# Side-chain swaps in an antibody Fv against a Sphingomonas winged helix protein

The target is a winged helix DNA-binding domain-containing protein from Sphingomonas.

Target sequence: MTNIRILTAWAHALAYITRETPVRLSVAQLAVFALAALGDRMGTPVTFTQLHDALDGAPGGAIHTTYGVFFEERRGVRNLGWLRQERSVDDLRIKWLRLTPKGAEVLDAVLRHLETGEQD

Starting Fv, numbered sequentially along each chain: VH: EVQLVESGGGLVQPGGSLRLSCVASGFKIRYYLMNWVRQAPGKGLEWLSYIFELLNIIYYADSVKGRFTISRDNAKNSMYLQMNSLRAEDTAVYYCVRSGLFSLKLFDRDDDESWGQGTLVTVSS VL: DIVMTQSPLSLPVTPGEPASISCRSSQSLNLYNINRLDWYLQKPGQSPQLLIYLASNRASGVPDRFSGSGSGTDFTLKISRVEAEDVGVYYCMQNQGHRTFGQGTRLEIK

Folding the sequences together gives this model.
Amino acid sequence: MTNIRILTAWAHALAYITRETPVRLSVAQLAVFALAALGDRMGTPVTFTQLHDALDGAPGGAIHTTYGVFFEERRGVRNLGWLRQERSVDDLRIKWLRLTPKGAEVLDAVLRHLETGEQD
Amino acid sequence: EVQLVESGGGLVQPGGSLRLSCVASGFKIRYYLMNWVRQAPGKGLEWLSYIFELLNIIYYADSVKGRFTISRDNAKNSMYLQMNSLRAEDTAVYYCVRSGLFSLKLFDRDDDESWGQGTLVTVSS
Amino acid sequence: DIVMTQSPLSLPVTPGEPASISCRSSQSLNLYNINRLDWYLQKPGQSPQLLIYLASNRASGVPDRFSGSGSGTDFTLKISRVEAEDVGVYYCMQNQGHRTFGQGTRLEIK
């Protein structure tokens, strides 16, 4: 019974992401968002390079394509706007991945689906 | 029950080395941001280092970078701090800390920030 | 590095009266209205404990007489009615950059 509730919650969260995302996301892209969000929420933000290393060599030639979809658009091409880059105060060459307000709303909705399924 | 127990402190001469251990129980360290924080006698707190496997993160404060190395052993559920080239100013109580998951609010009280009791390191001739 | 400055460094209080501790950062801690500023209490002979996270949220088990406020560079911890068990050293800590503590405020019963 507990395992079926966990599976239901996971399925609801994935369905939410699929319906509410105006672009097609790969599993690797979802992992990038989740890990960046975790880093930001834990107060240990991460660079894309750290996420690439954490994902153990995610698809090589697609690194820039893998997370670029999450940033705000600058040329009329719609991106999700869930993440932004912030330069480190200690070393301006380092660019941290941070949640935007929109990205935080998406994360909280996903977490609510997971929490609701666990409590049923 | 969540517990963190530090050990390995003691008296060491300047230039010497020590390895601190933190044994965790009640949770698995591989899933948490784990930290070392120190407090010199009669002084304030200094956040020294942290490690988080999921994000592949290791950090060192400038005061110890290059001299101290944080590591973990998931099979022993333990975290370590290797301290080399010790100086008098490294004299402190060293705390093992598990960071909490406060911003997520998905879990019960076991996800709160937890501190060990500390282990004293004295660097003196 | 973000420098955290606390005031006062020593705070004698009469039991039952309010207390207020100020913390100022050398750089803004505000990011999208989230201020990454935490407060800690170290009671005599004990390890530090988290009181307030993200400027204003009480950690589990912390009495509601403790409150945090502020934004940007200026933050305040308030105790509405000080009790004997509140004696200790209070630290602010920023988590916007690499974690750094203030120098501490010693609260004592006079």

The structures and binding effects described here may be plausible, but all are computed and none is measured.

## VH Y50H

With VH Y50H, predicted affinity stays about the same. The CDR-H2 tyrosine rests against target T44, and the smaller histidine does too, so either ring seems adequate. Elsewhere, VL G97 gains a backbone-to-backbone hydrogen bond with target G43, to no evident benefit. The starting sequence remains the working design, on which each variant is built.

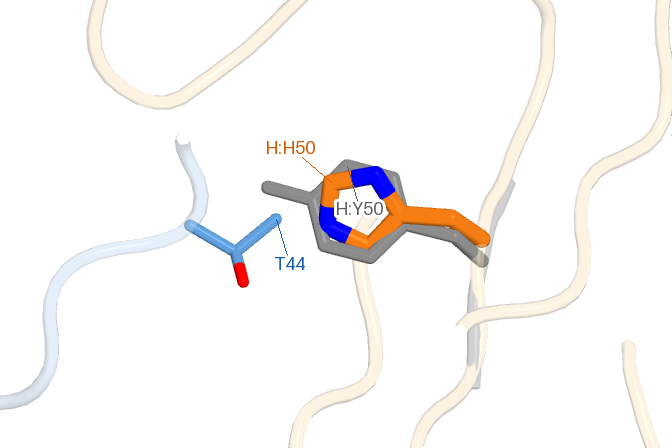
VH Y50H beside target T44, with the old side chain in gray, the new one in orange and the target in blue. The close-ups each come from a single predicted structure, whose polar contacts are dashed; the description keeps to bonds found in a majority of the models.

## VH Y50K/L106F

VH Y50K/L106F leaves predicted affinity essentially unchanged. The lysine keeps the contact with target T44 and adds a hydrogen bond to it, while in CDR-H3 the phenylalanine lies against target L111 where leucine met target E115. VH Y59 gains a hydrogen bond to target Q50, but VL R99 loses its bond to the backbone of target M42. These changes may cancel, and neither swap is kept.

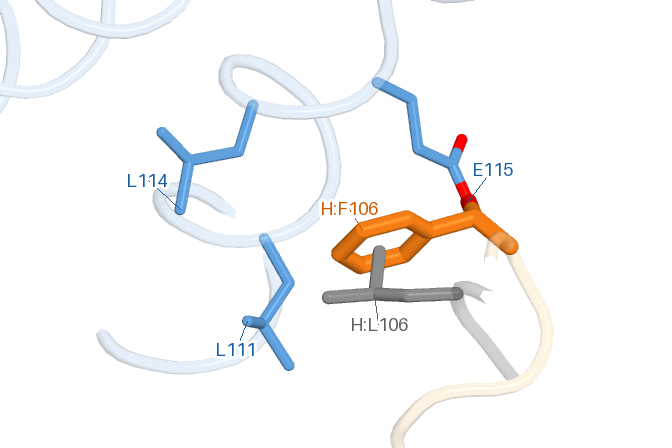
VH L106F with target L111, L114 and E115.

## VH F52Y/VL R99L

With VH F52Y/VL R99L, predicted affinity falls. In the working design, VH F52 in CDR-H2 contacts target L38, and VL R99 in CDR-L3 hydrogen-bonds to the backbone of target M42. Tyrosine brings a hydroxyl to a nonpolar contact, and a leucine side chain cannot donate a hydrogen bond. Either could matter, but the variant has no reliable modelled placement to show its new contacts. Both swaps are dropped.

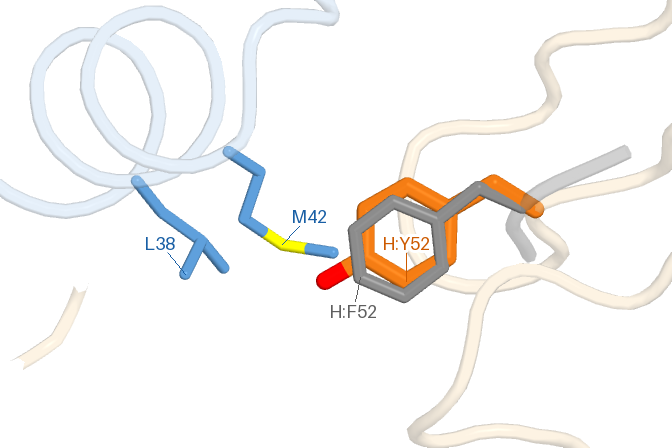
VH F52Y near target L38 and M42.

## VL R36L

The single swap VL R36L decreases predicted affinity. This CDR-L1 arginine lies against target D40, forming a salt bridge with its side chain and a hydrogen bond with its backbone. Leucine can form neither. The variant's position is uncertain, but the likely lesson is that pairing with target D40 outweighs any repulsion from nearby target R98. The arginine stays.

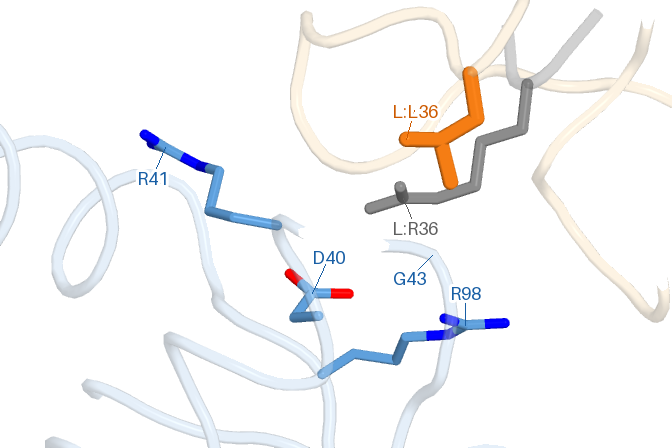
VL R36L among target D40, R41, G43 and R98.

## VH L55G/I57L

For VH L55G/I57L, predicted affinity decreases. Both positions are in CDR-H2, where VH L55 touches target L35 and V46, and VH I57 touches target T44 and V46. Glycine removes a hydrophobic side chain and loosens the backbone, while isoleucine to leucine moves a branch and may alter the fit. The swaps come together and their contacts are unresolved, so the loss cannot be assigned to either. Neither is kept.

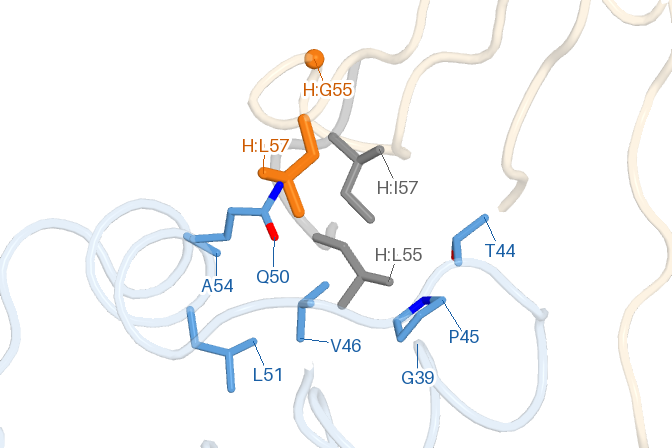
VH L55G/I57L overlaid on the working design's pose, near target T44, V46, Q50 and A54.

## VH L106F/VL R36N

When VH L106F/VL R36N is tried, predicted affinity falls. VH L106 starts out against target E115, and its swap to phenylalanine has already appeared in a variant with no net change. Asparagine at VL 36 can form hydrogen bonds, but it is short and uncharged, so it cannot replace the salt bridge to target D40. That explanation would agree with VL R36L, although this complex is modelled too uncertainly to confirm it. The working design is unchanged.

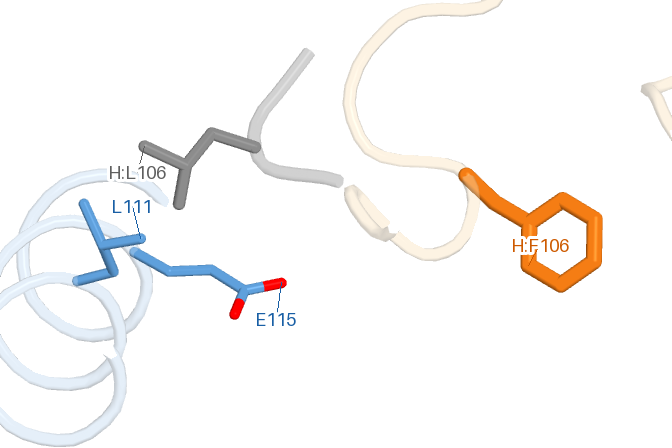
VH L106F overlaid on the working design's pose, beside target L111 and E115.

## VH F52D/S99G

VH F52D/S99G brings a decrease in predicted affinity. Aspartate puts a charge where phenylalanine met target L38, and burying an unpaired charge is usually costly. VH S99 in CDR-H3 makes no lasting contact with the target, so glycine might act through loop flexibility. No dependable structure is available to check either idea, and the working design stands.

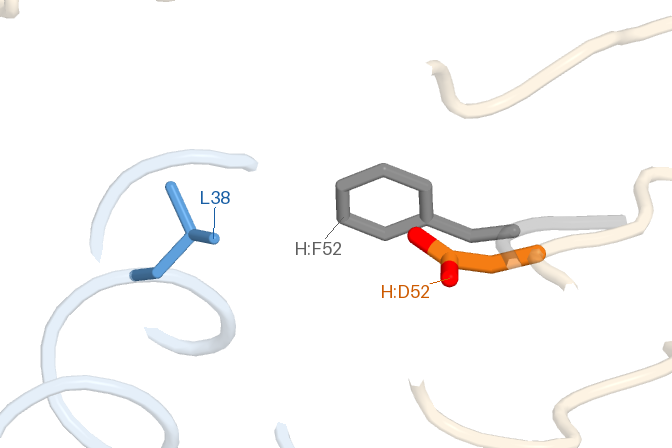
VH F52D next to target L38.

## VH L55R/VL Y32W

In the VH L55R/VL Y32W variant, predicted affinity falls. Arginine brings a long, charged side chain to the position facing target L35 and V46, both nonpolar. In CDR-L1, VL Y32 hydrogen-bonds to target R84 and lies along target R84, T100 and P101; tryptophan is bulkier and lacks the hydroxyl. A misplaced charge or an oversized ring could each be responsible, but the new contacts cannot be read with confidence. Both swaps are discarded.

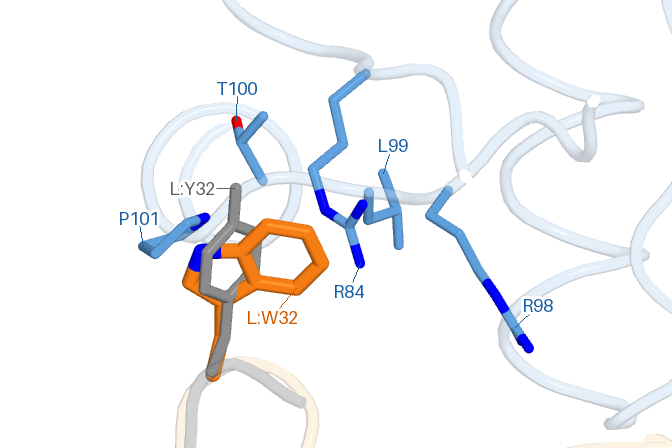
VL Y32W overlaid on the working design's pose, near target R84, T100 and P101.

## VH N56S/VL Y32L

With VH N56S/VL Y32L, predicted affinity rises. In CDR-H2, VH N56 only grazes target Q50, D53 and A54, whereas the smaller serine settles against target D53 and A54. Leucine at VL 32 gives up the tyrosine's contact and hydrogen bond with target R84, keeps target T100 and P101, and adds target L99. Elsewhere, VH I57 now reaches target Q50, and VL R36 comes near the like charge of target R41.

A closer fit at one or both sites seems to repay the lost hydrogen bond, though neither swap is tested alone. Both enter the working design.

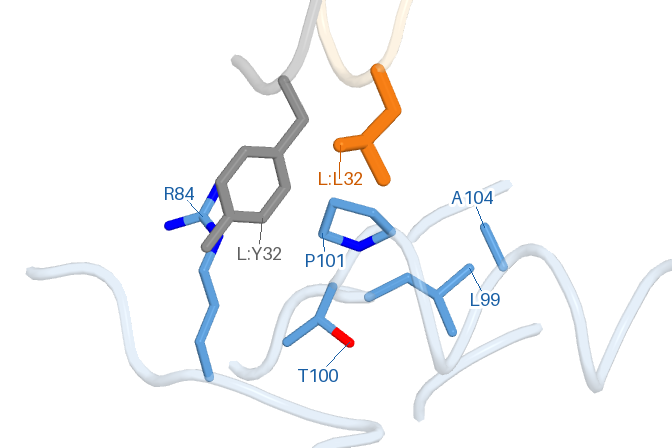
VL Y32L with target R84, L99, T100 and P101.

## VH G100L/VL R36N

VH G100L/VL R36N makes predicted affinity fall sharply. VH G100 in CDR-H3 just brushes target M42, and a leucine there may crowd the interface or strain the loop. At VL 36, asparagine again removes the charge that pairs with target D40. The variant cannot be placed reliably, but every replacement of this arginine so far comes with a loss, which supports a role for the salt bridge. Neither swap is carried forward.

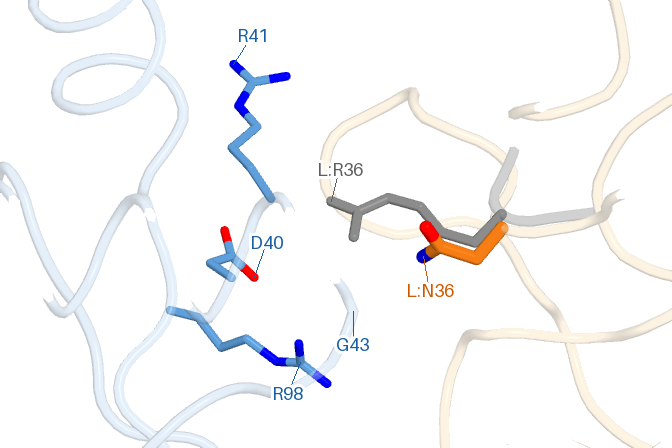
VL R36N among target D40, R41, G43 and R98.

## VH I57E/VL R99Y

For VH I57E/VL R99Y, the decrease in predicted affinity is large. VH I57 lies against target T44 and Q50, neither of which offers a positive charge to balance a glutamate. At VL 99, a rigid, neutral ring replaces the flexible arginine that bonds to the backbone of target M42. Either change could hurt, and there is no trustworthy geometry to tell them apart. The working design keeps both original residues.

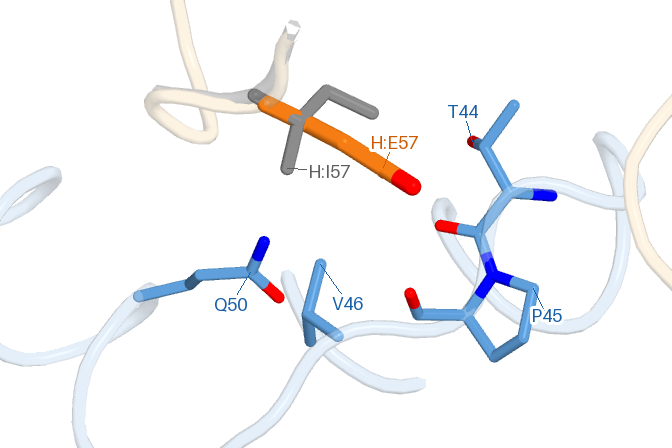
VH I57E overlaid on the working design's pose, with target T44, P45, V46 and Q50.

## VL R99L

With VL R99L on its own, predicted affinity falls steeply. Leucine's side chain cannot make the arginine's hydrogen bond to the backbone of target M42, and where it would sit instead is unclear. That bond may not be the whole explanation, since it also disappears in VH Y50K/L106F at no net cost. The arginine's length or charge may matter too, and it is retained.

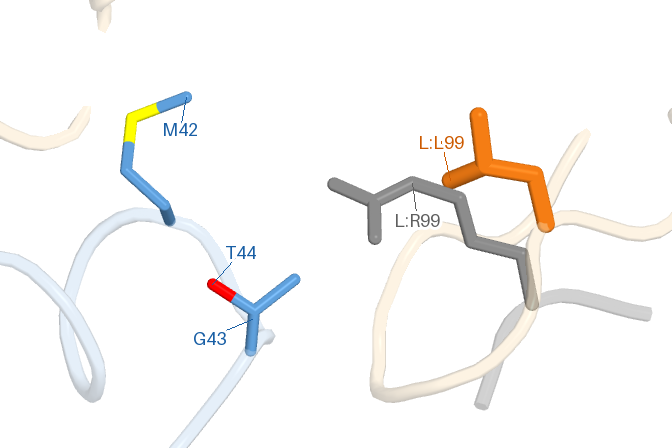
VL R99L beside target M42, G43 and T44.

## VH L54S

VH L54S greatly decreases predicted affinity. In the working design, this CDR-H2 leucine meets target L35 and L38, which lie about a turn apart on one helix. Serine is small and polar, so it probably leaves this nonpolar surface poorly covered, although the variant's own contacts are uncertain. The swap is dropped.

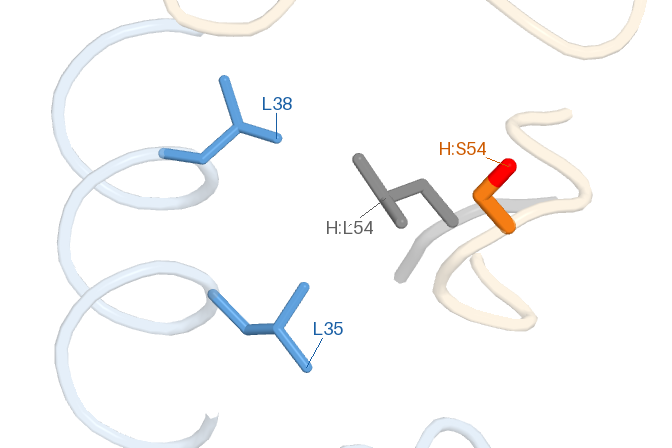
VH L54S overlaid on the working design's pose, next to target L35 and L38.

## VH L55N/S99M

After the swaps VH L55N/S99M, predicted affinity falls a long way. VH L55 sits among target L35, L38 and V46. Asparagine is similar in size, but those side chains offer its amide no hydrogen-bond partner. VH S99 has only a glancing contact with target M42, and methionine needs more room. The modelled complex is too doubtful to separate these effects, but glycine, arginine and asparagine at VH 55 all accompany losses, suggesting a need for a hydrophobic residue. Neither swap is kept.

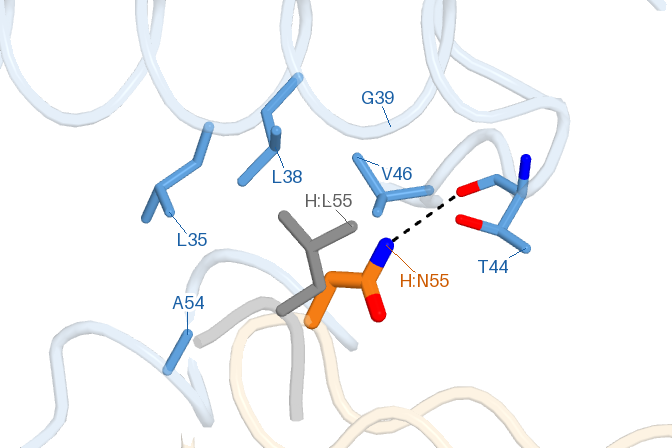
VH L55N near target L35, L38 and V46.

## VH L54I

VH L54I increases predicted affinity. Leucine touches target L35 and L38, while isoleucine touches only target L35. Far from the swap, the framework residue VL D1 gains a hydrogen bond from its backbone to target D90. The local contacts do not explain the gain. Taken with VH L54S, the result suggests that this position needs a hydrophobic side chain and is sensitive to its shape. The isoleucine joins the working design.

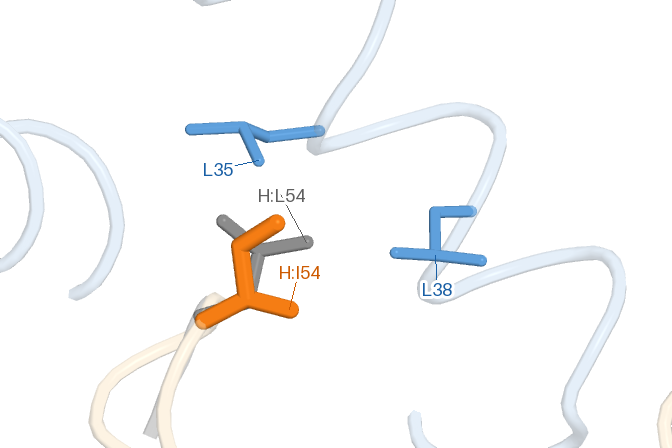
VH L54I with target L35 and L38.

## VH L101Y/VL R99Y

With VH L101Y/VL R99Y, predicted affinity decreases. In CDR-H3, tyrosine at VH 101 rests on target M42 just as leucine does. Tyrosine at VL 99 keeps a hydrogen bond to the backbone of target M42 and adds contact with target T44. These contacts give no reason for the loss. Two rings may crowd the same methionine, or the arginine's charge may be missed. Both swaps are set aside.

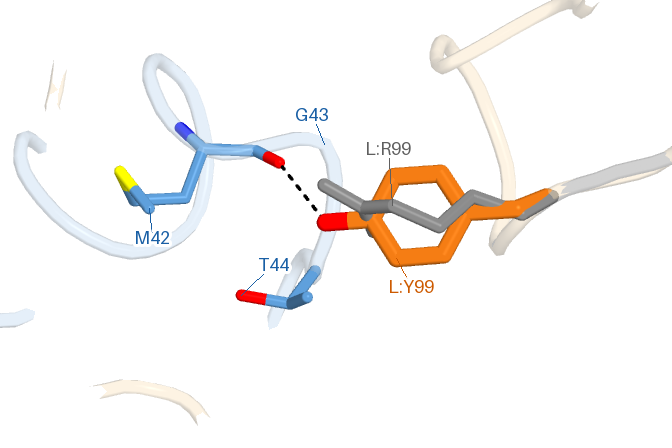
VL R99Y beside target M42, G43 and T44.

## VL Q96A/G97P

For VL Q96A/G97P, a pair of neighbors in CDR-L3, predicted affinity rises. VL Q96 makes a backbone hydrogen bond to target R98, whereas alanine only skims that residue. VL G97 hardly reaches target G43 and P45, but proline sits against target P45 and W96. Elsewhere, VH F107 gains contact with target E118.

Proline offers a nonpolar ring and restricts the backbone, which may compensate for the lost hydrogen bond, though the alanine could contribute as well. Both swaps are kept.

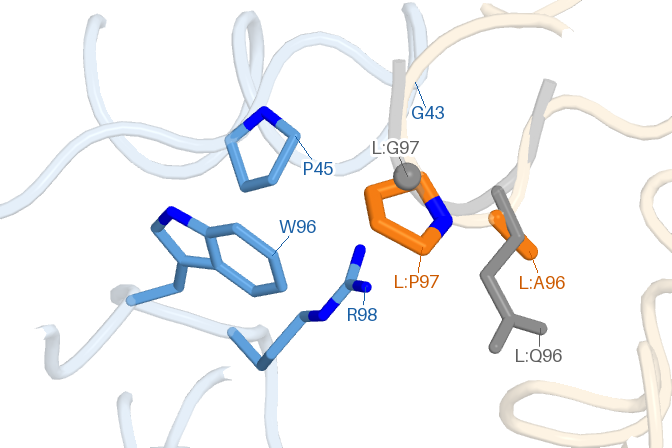
VL Q96A/G97P with target G43, P45, W96 and R98.

## The final design

The best design overall carries VH L54I/N56S and VL Y32L/Q96A/G97P. Its predicted affinity is far higher than that of the starting Fv, and its interface is modelled with moderate confidence.

Final Fv: VH: EVQLVESGGGLVQPGGSLRLSCVASGFKIRYYLMNWVRQAPGKGLEWLSYIFEILSIIYYADSVKGRFTISRDNAKNSMYLQMNSLRAEDTAVYYCVRSGLFSLKLFDRDDDESWGQGTLVTVSS VL: DIVMTQSPLSLPVTPGEPASISCRSSQSLNLLNINRLDWYLQKPGQSPQLLIYLASNRASGVPDRFSGSGSGTDFTLKISRVEAEDVGVYYCMQNAPHRTFGQGTRLEIK

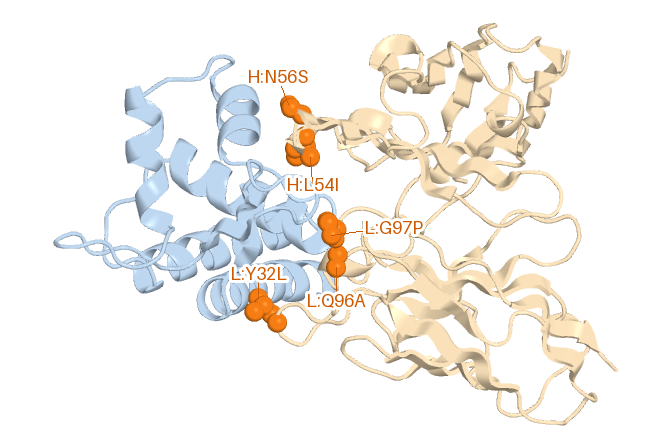
The whole final complex, with the target in pale blue, the Fv in pale orange and the side chains that differ from the start as orange spheres.

## What this target wants from a binder

The predictions favor hydrophobic cover over target L35, L38, M42, T44 and V46. VH F52, I54, L55 and I57 in CDR-H2 supply much of it, helped by VH L33, L101 and L104. The clearest evidence is at VH 54, where isoleucine does better than leucine and serine does far worse. Polar or charged residues at VH 52, 55 and 57 also look best avoided, although those positions change only in pairs with another swap. VH 50, against target T44, appears more tolerant.

On VL, the predictions favor keeping two arginines: VL R36, which forms a salt bridge with target D40, and VL R99, which reaches the backbone of target M42. Leucine alone at either position decreases predicted affinity, and the variants carrying asparagine at VL 36 or tyrosine at VL 99 also lose ground.

Around these contacts, the predictions favor compact side chains that fit closely: VL L32 against target L99, T100 and P101, VL P97 against target P45 and W96, and VH S56 against target A54. Each arrives as part of a pair, so its individual share is unknown. Both pairs give up a hydrogen bond while predicted affinity rises, which suggests that close fit at these sites counts for more than preserving every polar contact.